Substitutions in a nanobody against a bacterial Hpt domain

The binder, a nanobody, covered a largely helical face of its target, a bacterial Hpt domain-containing protein. Hydrophobic side chains lay there among polar and charged ones, many of them glutamates. All structures and outcomes described here were computed, and remain predictions that no measurement has verified.

Target sequence: MNDQPIFDKAGALERVEDDTELFFELIEMFFEDYDEQVTSIQSAISSSAAKELEETAHSIKSALGNIGAMKAYSLAYELEKLGREGSPNEGADLLGQLKESISLFQEEVESFRSSL

Starting binder sequence: QVQLQESGGGTVQPGGSLKLSCSAAPELAYDINRMGWFRQAPGQEREFVAGILVYFRKTYYADSVKGRFTISRDNAMNAVYLQMNSVKAEDTAVYYCAAGVDIFGIRPEDSYDYWGQGTQVTVSS

Residues are numbered sequentially along each chain, not by an antibody scheme. Every substitution was in the binder, and each design was built on and compared with the best one so far, called the working design.

In the starting model, binder F56 in CDR2 lay against target L26, M29, A63, N66 and I67. Nearby, binder Y55 packed on target A63 and hydrogen-bonded to Q37, while binder K58 and Y60 rested on target L22. From CDR1, Y30 met target E54, H58 and E80, and binder N33 hydrogen-bonded to target S62. From CDR3, I103 contacted target R15, G65 and M70, and binder R107 formed a salt bridge with target E17.

Design 1. F56->Y was predicted to destabilize the complex with the target. The phenylalanine had occupied the mostly nonpolar patch formed by target L26, M29, A63, N66 and I67, but the tyrosine variant could not be placed with confidence. Tyrosine adds only a hydroxyl, which may have been costly to bury among these side chains. The starting sequence remained the working design.

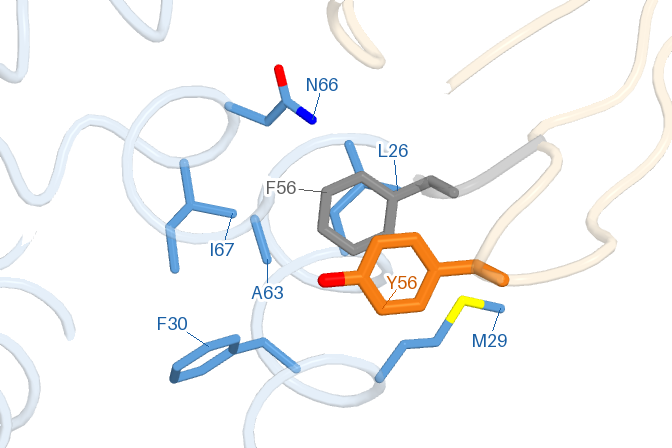
F56->Y beside target L26, M29, F30, A63, N66 and I67, with the old side chain in gray, the new one in orange and target residues in blue. Each close-up shows one of several predicted models, with close polar atoms joined by dashes; only those that persist from model to model count as bonds in the text.

Design 2. There was reason to expect that Y30->L + F56->M + F104->L would make binding weaker. Binder Y30 in CDR1 had packed on target E54 and H58, with hydrogen bonds to H58 and E80, while binder F104 in CDR3 had only grazed target R15. No reliable binding pose emerged. Leucine lacks the tyrosine hydroxyl, and methionine at binder position 56 is nonpolar but offers no flat, rigid ring. Either loss could have mattered, and the set was dropped.

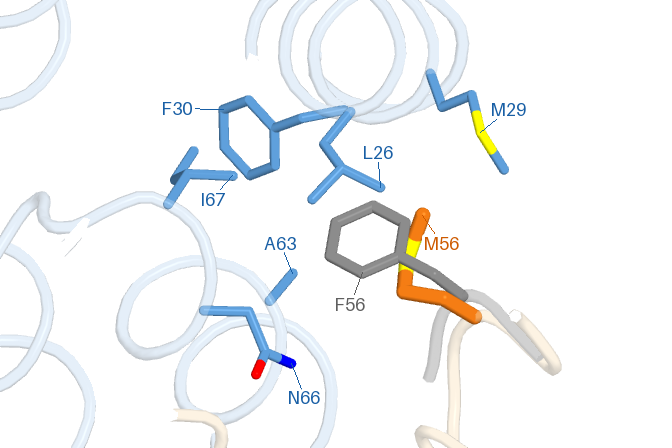
F56->M, laid onto the earlier pose, beside target L26, M29, F30, A63, N66 and I67.

Design 3. Y30->S + F56->T gave what was predicted to be a poorer binder than the working design. Again the model found no convincing placement. Small polar side chains had replaced the rings that rested on target H58 and on the patch around target L26 and I67, presumably leaving both surfaces poorly covered. The share of each substitution was unknown, and neither was kept.

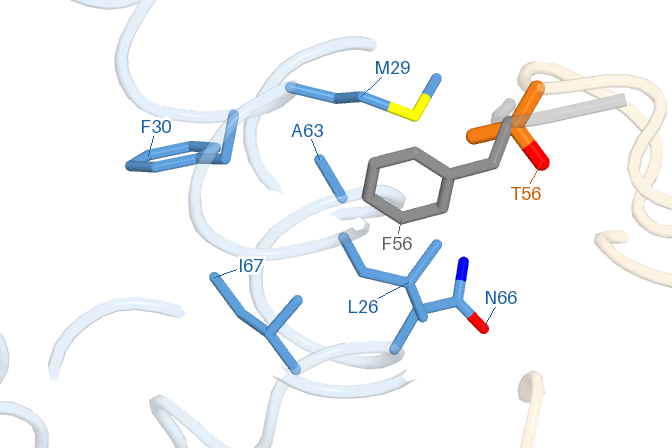
F56->T, laid onto the earlier pose, beside target L26, M29, F30, A63, N66 and I67.

Design 4. With D102->S + F104->K in CDR3, the binder was predicted to outbind the working design. Binder position 102 had no steady target contact before or after, and K104 only brushed target R15, as the phenylalanine had. Elsewhere, binder Y55 gained a hydrogen bond to target D33, and binder I103 packed on target Y73. Removing an acid and adding a base may have suited the acidic surroundings, including target D8 and E14, although no direct contact showed this. Both substitutions entered the working design.

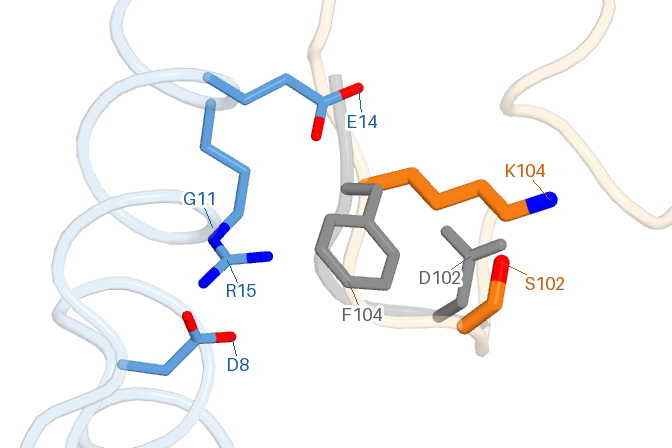
F104->K and D102->S, with target D8, G11, E14 and R15.

Design 5. Relative to the working design, R34->A + V101->T + P108->G was predicted to bind worse. None of the original residues, R34 in CDR1 or V101 and P108 in CDR3, had held a steady target contact, yet the variant's pose was uncertain. Contacts did not explain the result. Exchanging rigid proline for flexible glycine might have loosened the loop, but that substitution was not tested alone. The set was discarded.

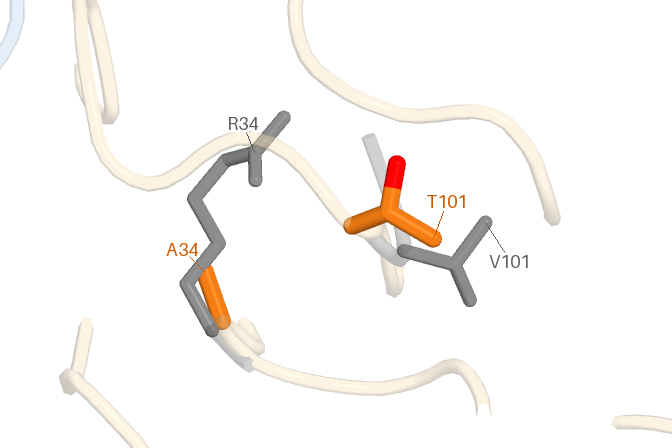
V101->T and R34->A, laid onto the earlier pose, with no target residue close enough to be drawn.

Design 6. N33->D in CDR1 was predicted to stabilize the complex greatly. In the working design the asparagine had only skimmed target S62, and the aspartate lightly touched both S62 and N66. The pose shifted: binder R34 packed on target R15 despite their like charges, and framework residue F48 of the binder reached target E17. Binder Y30 left target E54, and binder I103 lost its packing on target R15 and G65. The gain belonged to this single substitution, though the contacts did not readily account for its size. A carboxylate may have been a better acceptor for the hydroxyl and amide donors of target S62 and N66. It was carried forward.

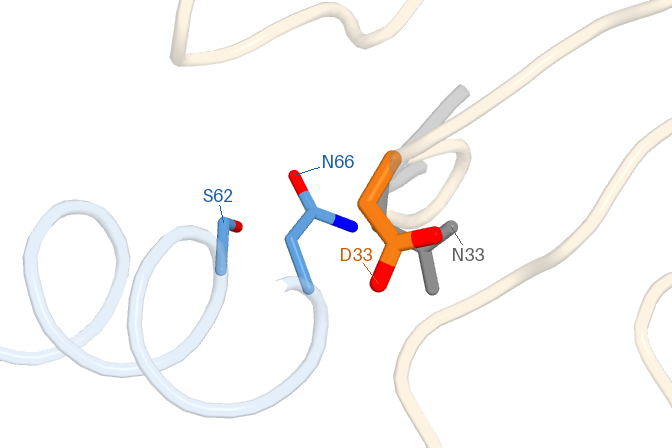
N33->D beside target S62 and N66.

Design 7. Y55->N + P108->D + E109->H was expected to make binding much weaker. Binder Y55 in CDR2 had hydrogen-bonded to target Q37 and packed on S59 and A63, whereas the shorter asparagine kept only A63. In CDR3, position 108 lost its packing on target D8, and position 109 its faint touch on target E14. In the shifted pose, binder D33 gained a hydrogen bond to target N66, but binder R34 and F48 lost their contacts. Losing the tyrosine's reach was a plausible cost, as was adding an acid where proline had met target D8. Nothing was retained.

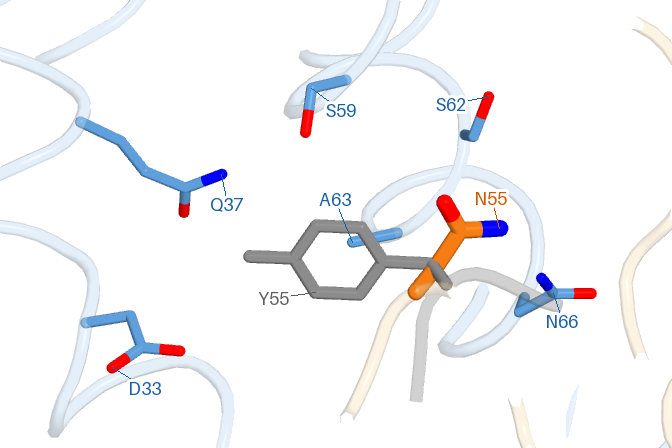
Y55->N, with target D33, Q37, S59, S62, A63 and N66.

Design 8. L28->S + K58->R + S102->F was computed to yield a far poorer binder than the working design. Binder K58 in CDR2 had formed a salt bridge with target E25 and packed on L26 and M29. Arginine preserved the bridge and the L26 contact, trading M29 for L22. Binder position 28 in CDR1 made no steady contact either way, while F102 lost the serine's light contacts with target K61, S62 and Y73. The binder moved, gaining a salt bridge from its D33 to target R15 but losing the packing of its L53 on target L26. The bulky F102 may have disturbed CDR3, though the cause was not isolated. The working design stood.

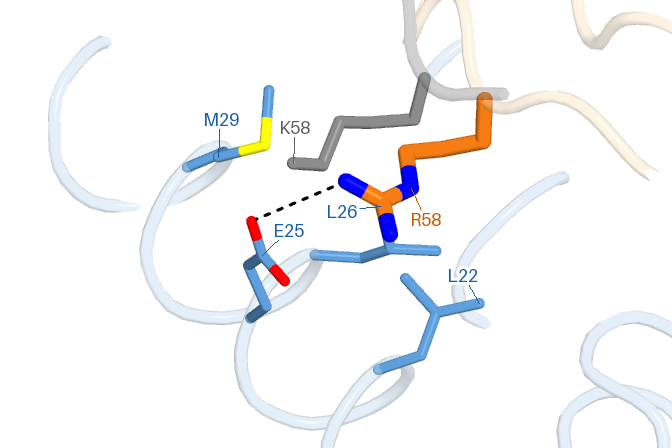
K58->R, with target L22, E25, L26 and M29.

Design 9. With G105->N + P108->S in CDR3, the binder appeared in the model to underperform the working design by a wide margin. Binder G105 had made no steady contact, and the asparagine hydrogen-bonded to the backbone of target E14. Serine gave up the proline's packing on target D8. As the pose changed, binder I103 returned to target R15, while binder R34, F48 and L53 lost their packing. Glycine and proline both shape a backbone in unusual ways, so replacing them may have altered the loop. Neither substitution was adopted.

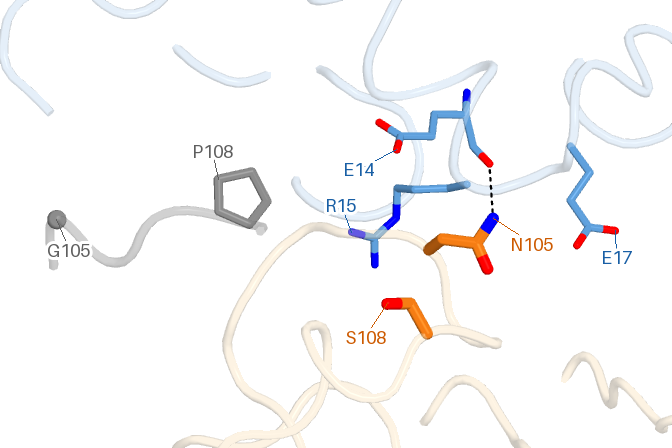
P108->S and G105->N, with the old binder laid onto the new pose, near target E14, R15 and E17.

Design 10. Relative to the working design, R34->Q + K104->W was expected to bind much worse. Glutamine removed the close like-charge pairing of binder R34 with target R15, but kept only a marginal contact there. Binder K104 had grazed target Y77, and the tryptophan packed on target D8 instead. The rearranged complex gained hydrogen bonds from binder D33 to target S62 and from the backbone of binder I103 to target R15, but binder Y30 came off target H58. The pair also removed positive charge facing an acidic target, which may have contributed. It was set aside.

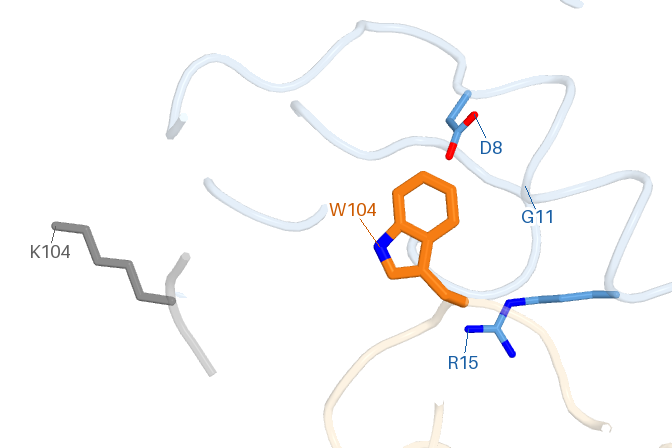
K104->W, with the old binder laid onto the new pose, near target D8, G11 and R15.

Design 11. G105->N alone was predicted to destabilize the complex severely. Where glycine had made no steady contact, asparagine hydrogen-bonded to target E14 and packed on E14 and R15. Binder D31 even gained a salt bridge with target R84. However, the pose shifted, taking binder Y30 off target H58, binder R34 off target R15 and binder F48 off target E17. This substitution could therefore have been enough to explain design 9. The loop may have depended on glycine's small size or backbone freedom, and G105 stayed.

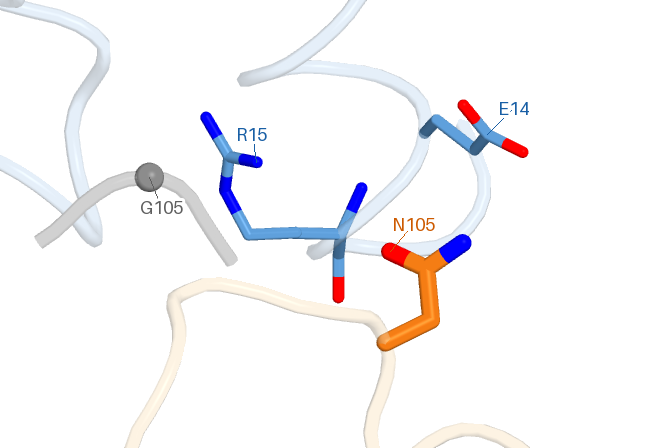
G105->N, with the old binder laid onto the new pose, near target E14 and R15.

Design 12. There was reason to expect that R34->K + V54->L + R57->G would make binding stronger. Binder K34 no longer pressed against target R15. In CDR2, position 54 had no steady contact before or after, and G57 just touched target M29, where arginine had made no steady contact. The binder settled differently, with its D33 hydrogen-bonded to target N66 and its Y55 both packed on and hydrogen-bonded to target H58. It lost the backbone hydrogen bond from its Y30 to target H58, along with the packing of its F48 and L53. Relief of charge repulsion was possible, though similar relief had not rescued design 10. Glycine might also have helped CDR2 to seat itself. All three substitutions joined the working design.

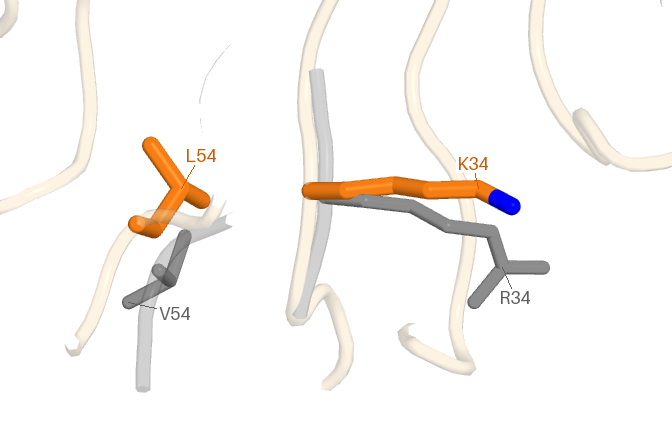
R34->K and V54->L, with the old binder laid onto the new pose and no target residue close enough to be drawn.

Design 13. D33->N + G57->R, restoring two starting residues, was predicted to make a far poorer binder than the working design. The hydrogen bond from binder position 33 to target N66 gave way to faint contacts with S62 and N66. Binder R57 had no steady contact where glycine had grazed target M29. Binder F56 gained packing on M29, but binder Y55 lost its packing on target H58. The result agreed with the preference for aspartate in design 6, although the arginine may have shared the cost. Neither reversal was kept.

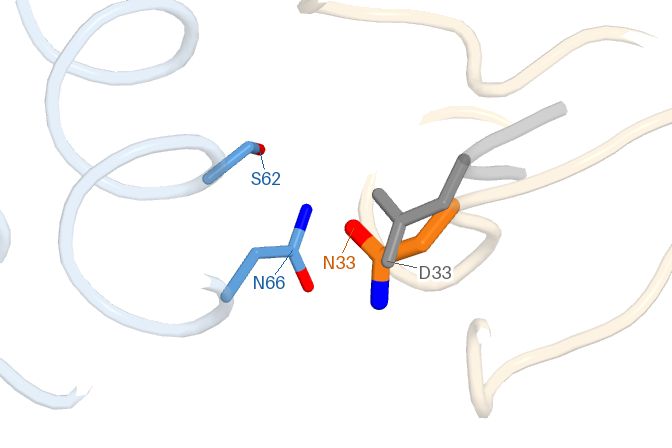
D33->N beside target S62 and N66.

Design 14. With Y30->R + G57->L + Y60->K in place, the binder was predicted to fall far short of the working design. Binder Y30 had packed on target H58, and binder G57 and Y60 had lightly touched target M29 and L22, respectively. None of the replacements held a steady contact, even though target E54, E55 and E80 offered acidic partners in the region of the new arginine. Binder F56 gained target M29, while binder D33 lost its bond to target N66. Added positive charge apparently could not make up for these losses, and the set was dropped.

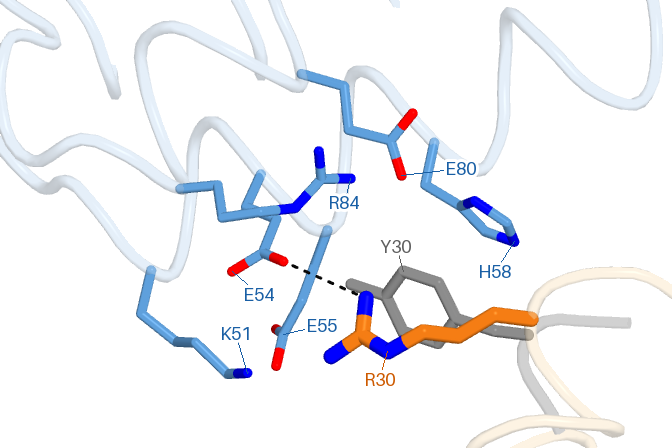
Y30->R, with target K51, E54, E55, H58, E80 and R84.

Design 15. Relative to the working design, D33->N + K34->A + G57->R was computed to bind far worse. It repeated design 13 and also trimmed binder K34, which had made no steady contact. This time no trustworthy pose was obtained, so the new contacts could not be read. Replacing the aspartate that bonded to target N66 was again a plausible cause, and the alanine's own effect remained unclear. The working design was unchanged.

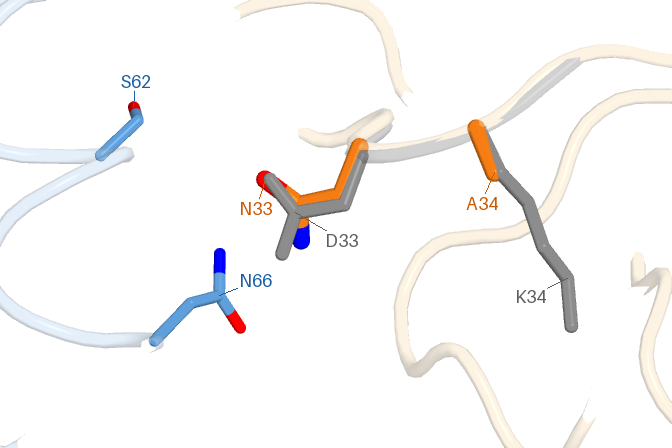
D33->N and K34->A, laid onto the earlier pose, near target S62 and N66.

Design 16. F56->Y, now in the improved background, was predicted to destabilize the complex markedly. Tyrosine kept the phenylalanine's packing on target L26, A63, N66 and I67 and added M29, but the pose shifted. Starting contacts reappeared, pairing binder Y55, I103 and R107 with target Q37, M70 and E17, respectively. Meanwhile binder D33 lost target N66, and binder Y55 lost target H58. As in design 1, the hydroxyl seemed poorly suited to this patch, so phenylalanine was retained.

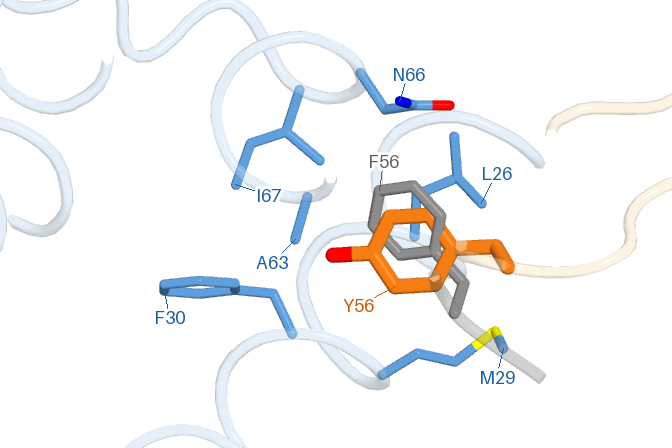
F56->Y beside target L26, M29, F30, A63, N66 and I67.

Design 12 was the best overall, with a confidently modelled interface and far better predicted binding than the start. It carried N33->D + R34->K + V54->L + R57->G + D102->S + F104->K.

Final binder sequence: QVQLQESGGGTVQPGGSLKLSCSAAPELAYDIDKMGWFRQAPGQEREFVAGILLYFGKTYYADSVKGRFTISRDNAMNAVYLQMNSVKAEDTAVYYCAAGVSIKGIRPEDSYDYWGQGTQVTVSS

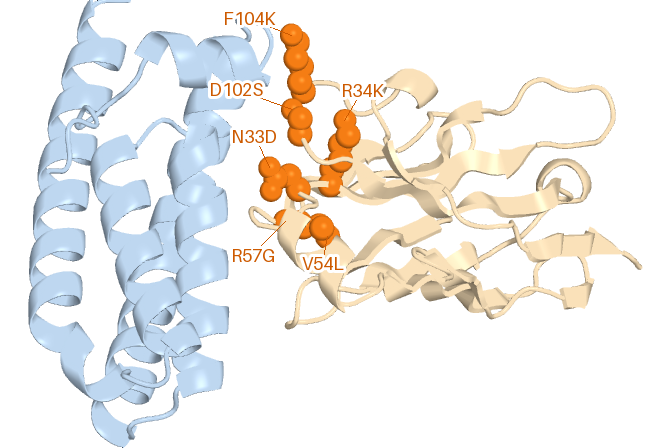
The whole final complex, with the target in pale blue, the binder in pale orange and side chains that differ from the start as orange spheres.

For this target, the predictions favored phenylalanine at binder position 56, against target L26, A63, N66 and I67, and aspartate at binder position 33, accepting a hydrogen bond from target N66. Those preferences, along with glycine at binder position 105, rested on single substitutions. The final model also placed the binder's aromatic Y30 and Y55 on target H58, with Y55 extending over target S59, S62 and A63, and binder I103 on target R15 and N66. Basic side chains met the acidic rim: binder K58 paired with target E25 while packing on L22 and M29, and binder K104 paired with target E14 while packing on E17. Glycine at binder position 57 was favored only as part of combined changes.

The predictions argued against a hydroxyl on the ring at binder position 56 and against asparagine at 33 or 105. Less directly, they discouraged giving up the rings at binder positions 30, 55 and 56, or the proline at 108. A new hydrogen bond or salt bridge was no guarantee of better predicted binding when the rest of the interface shifted with it.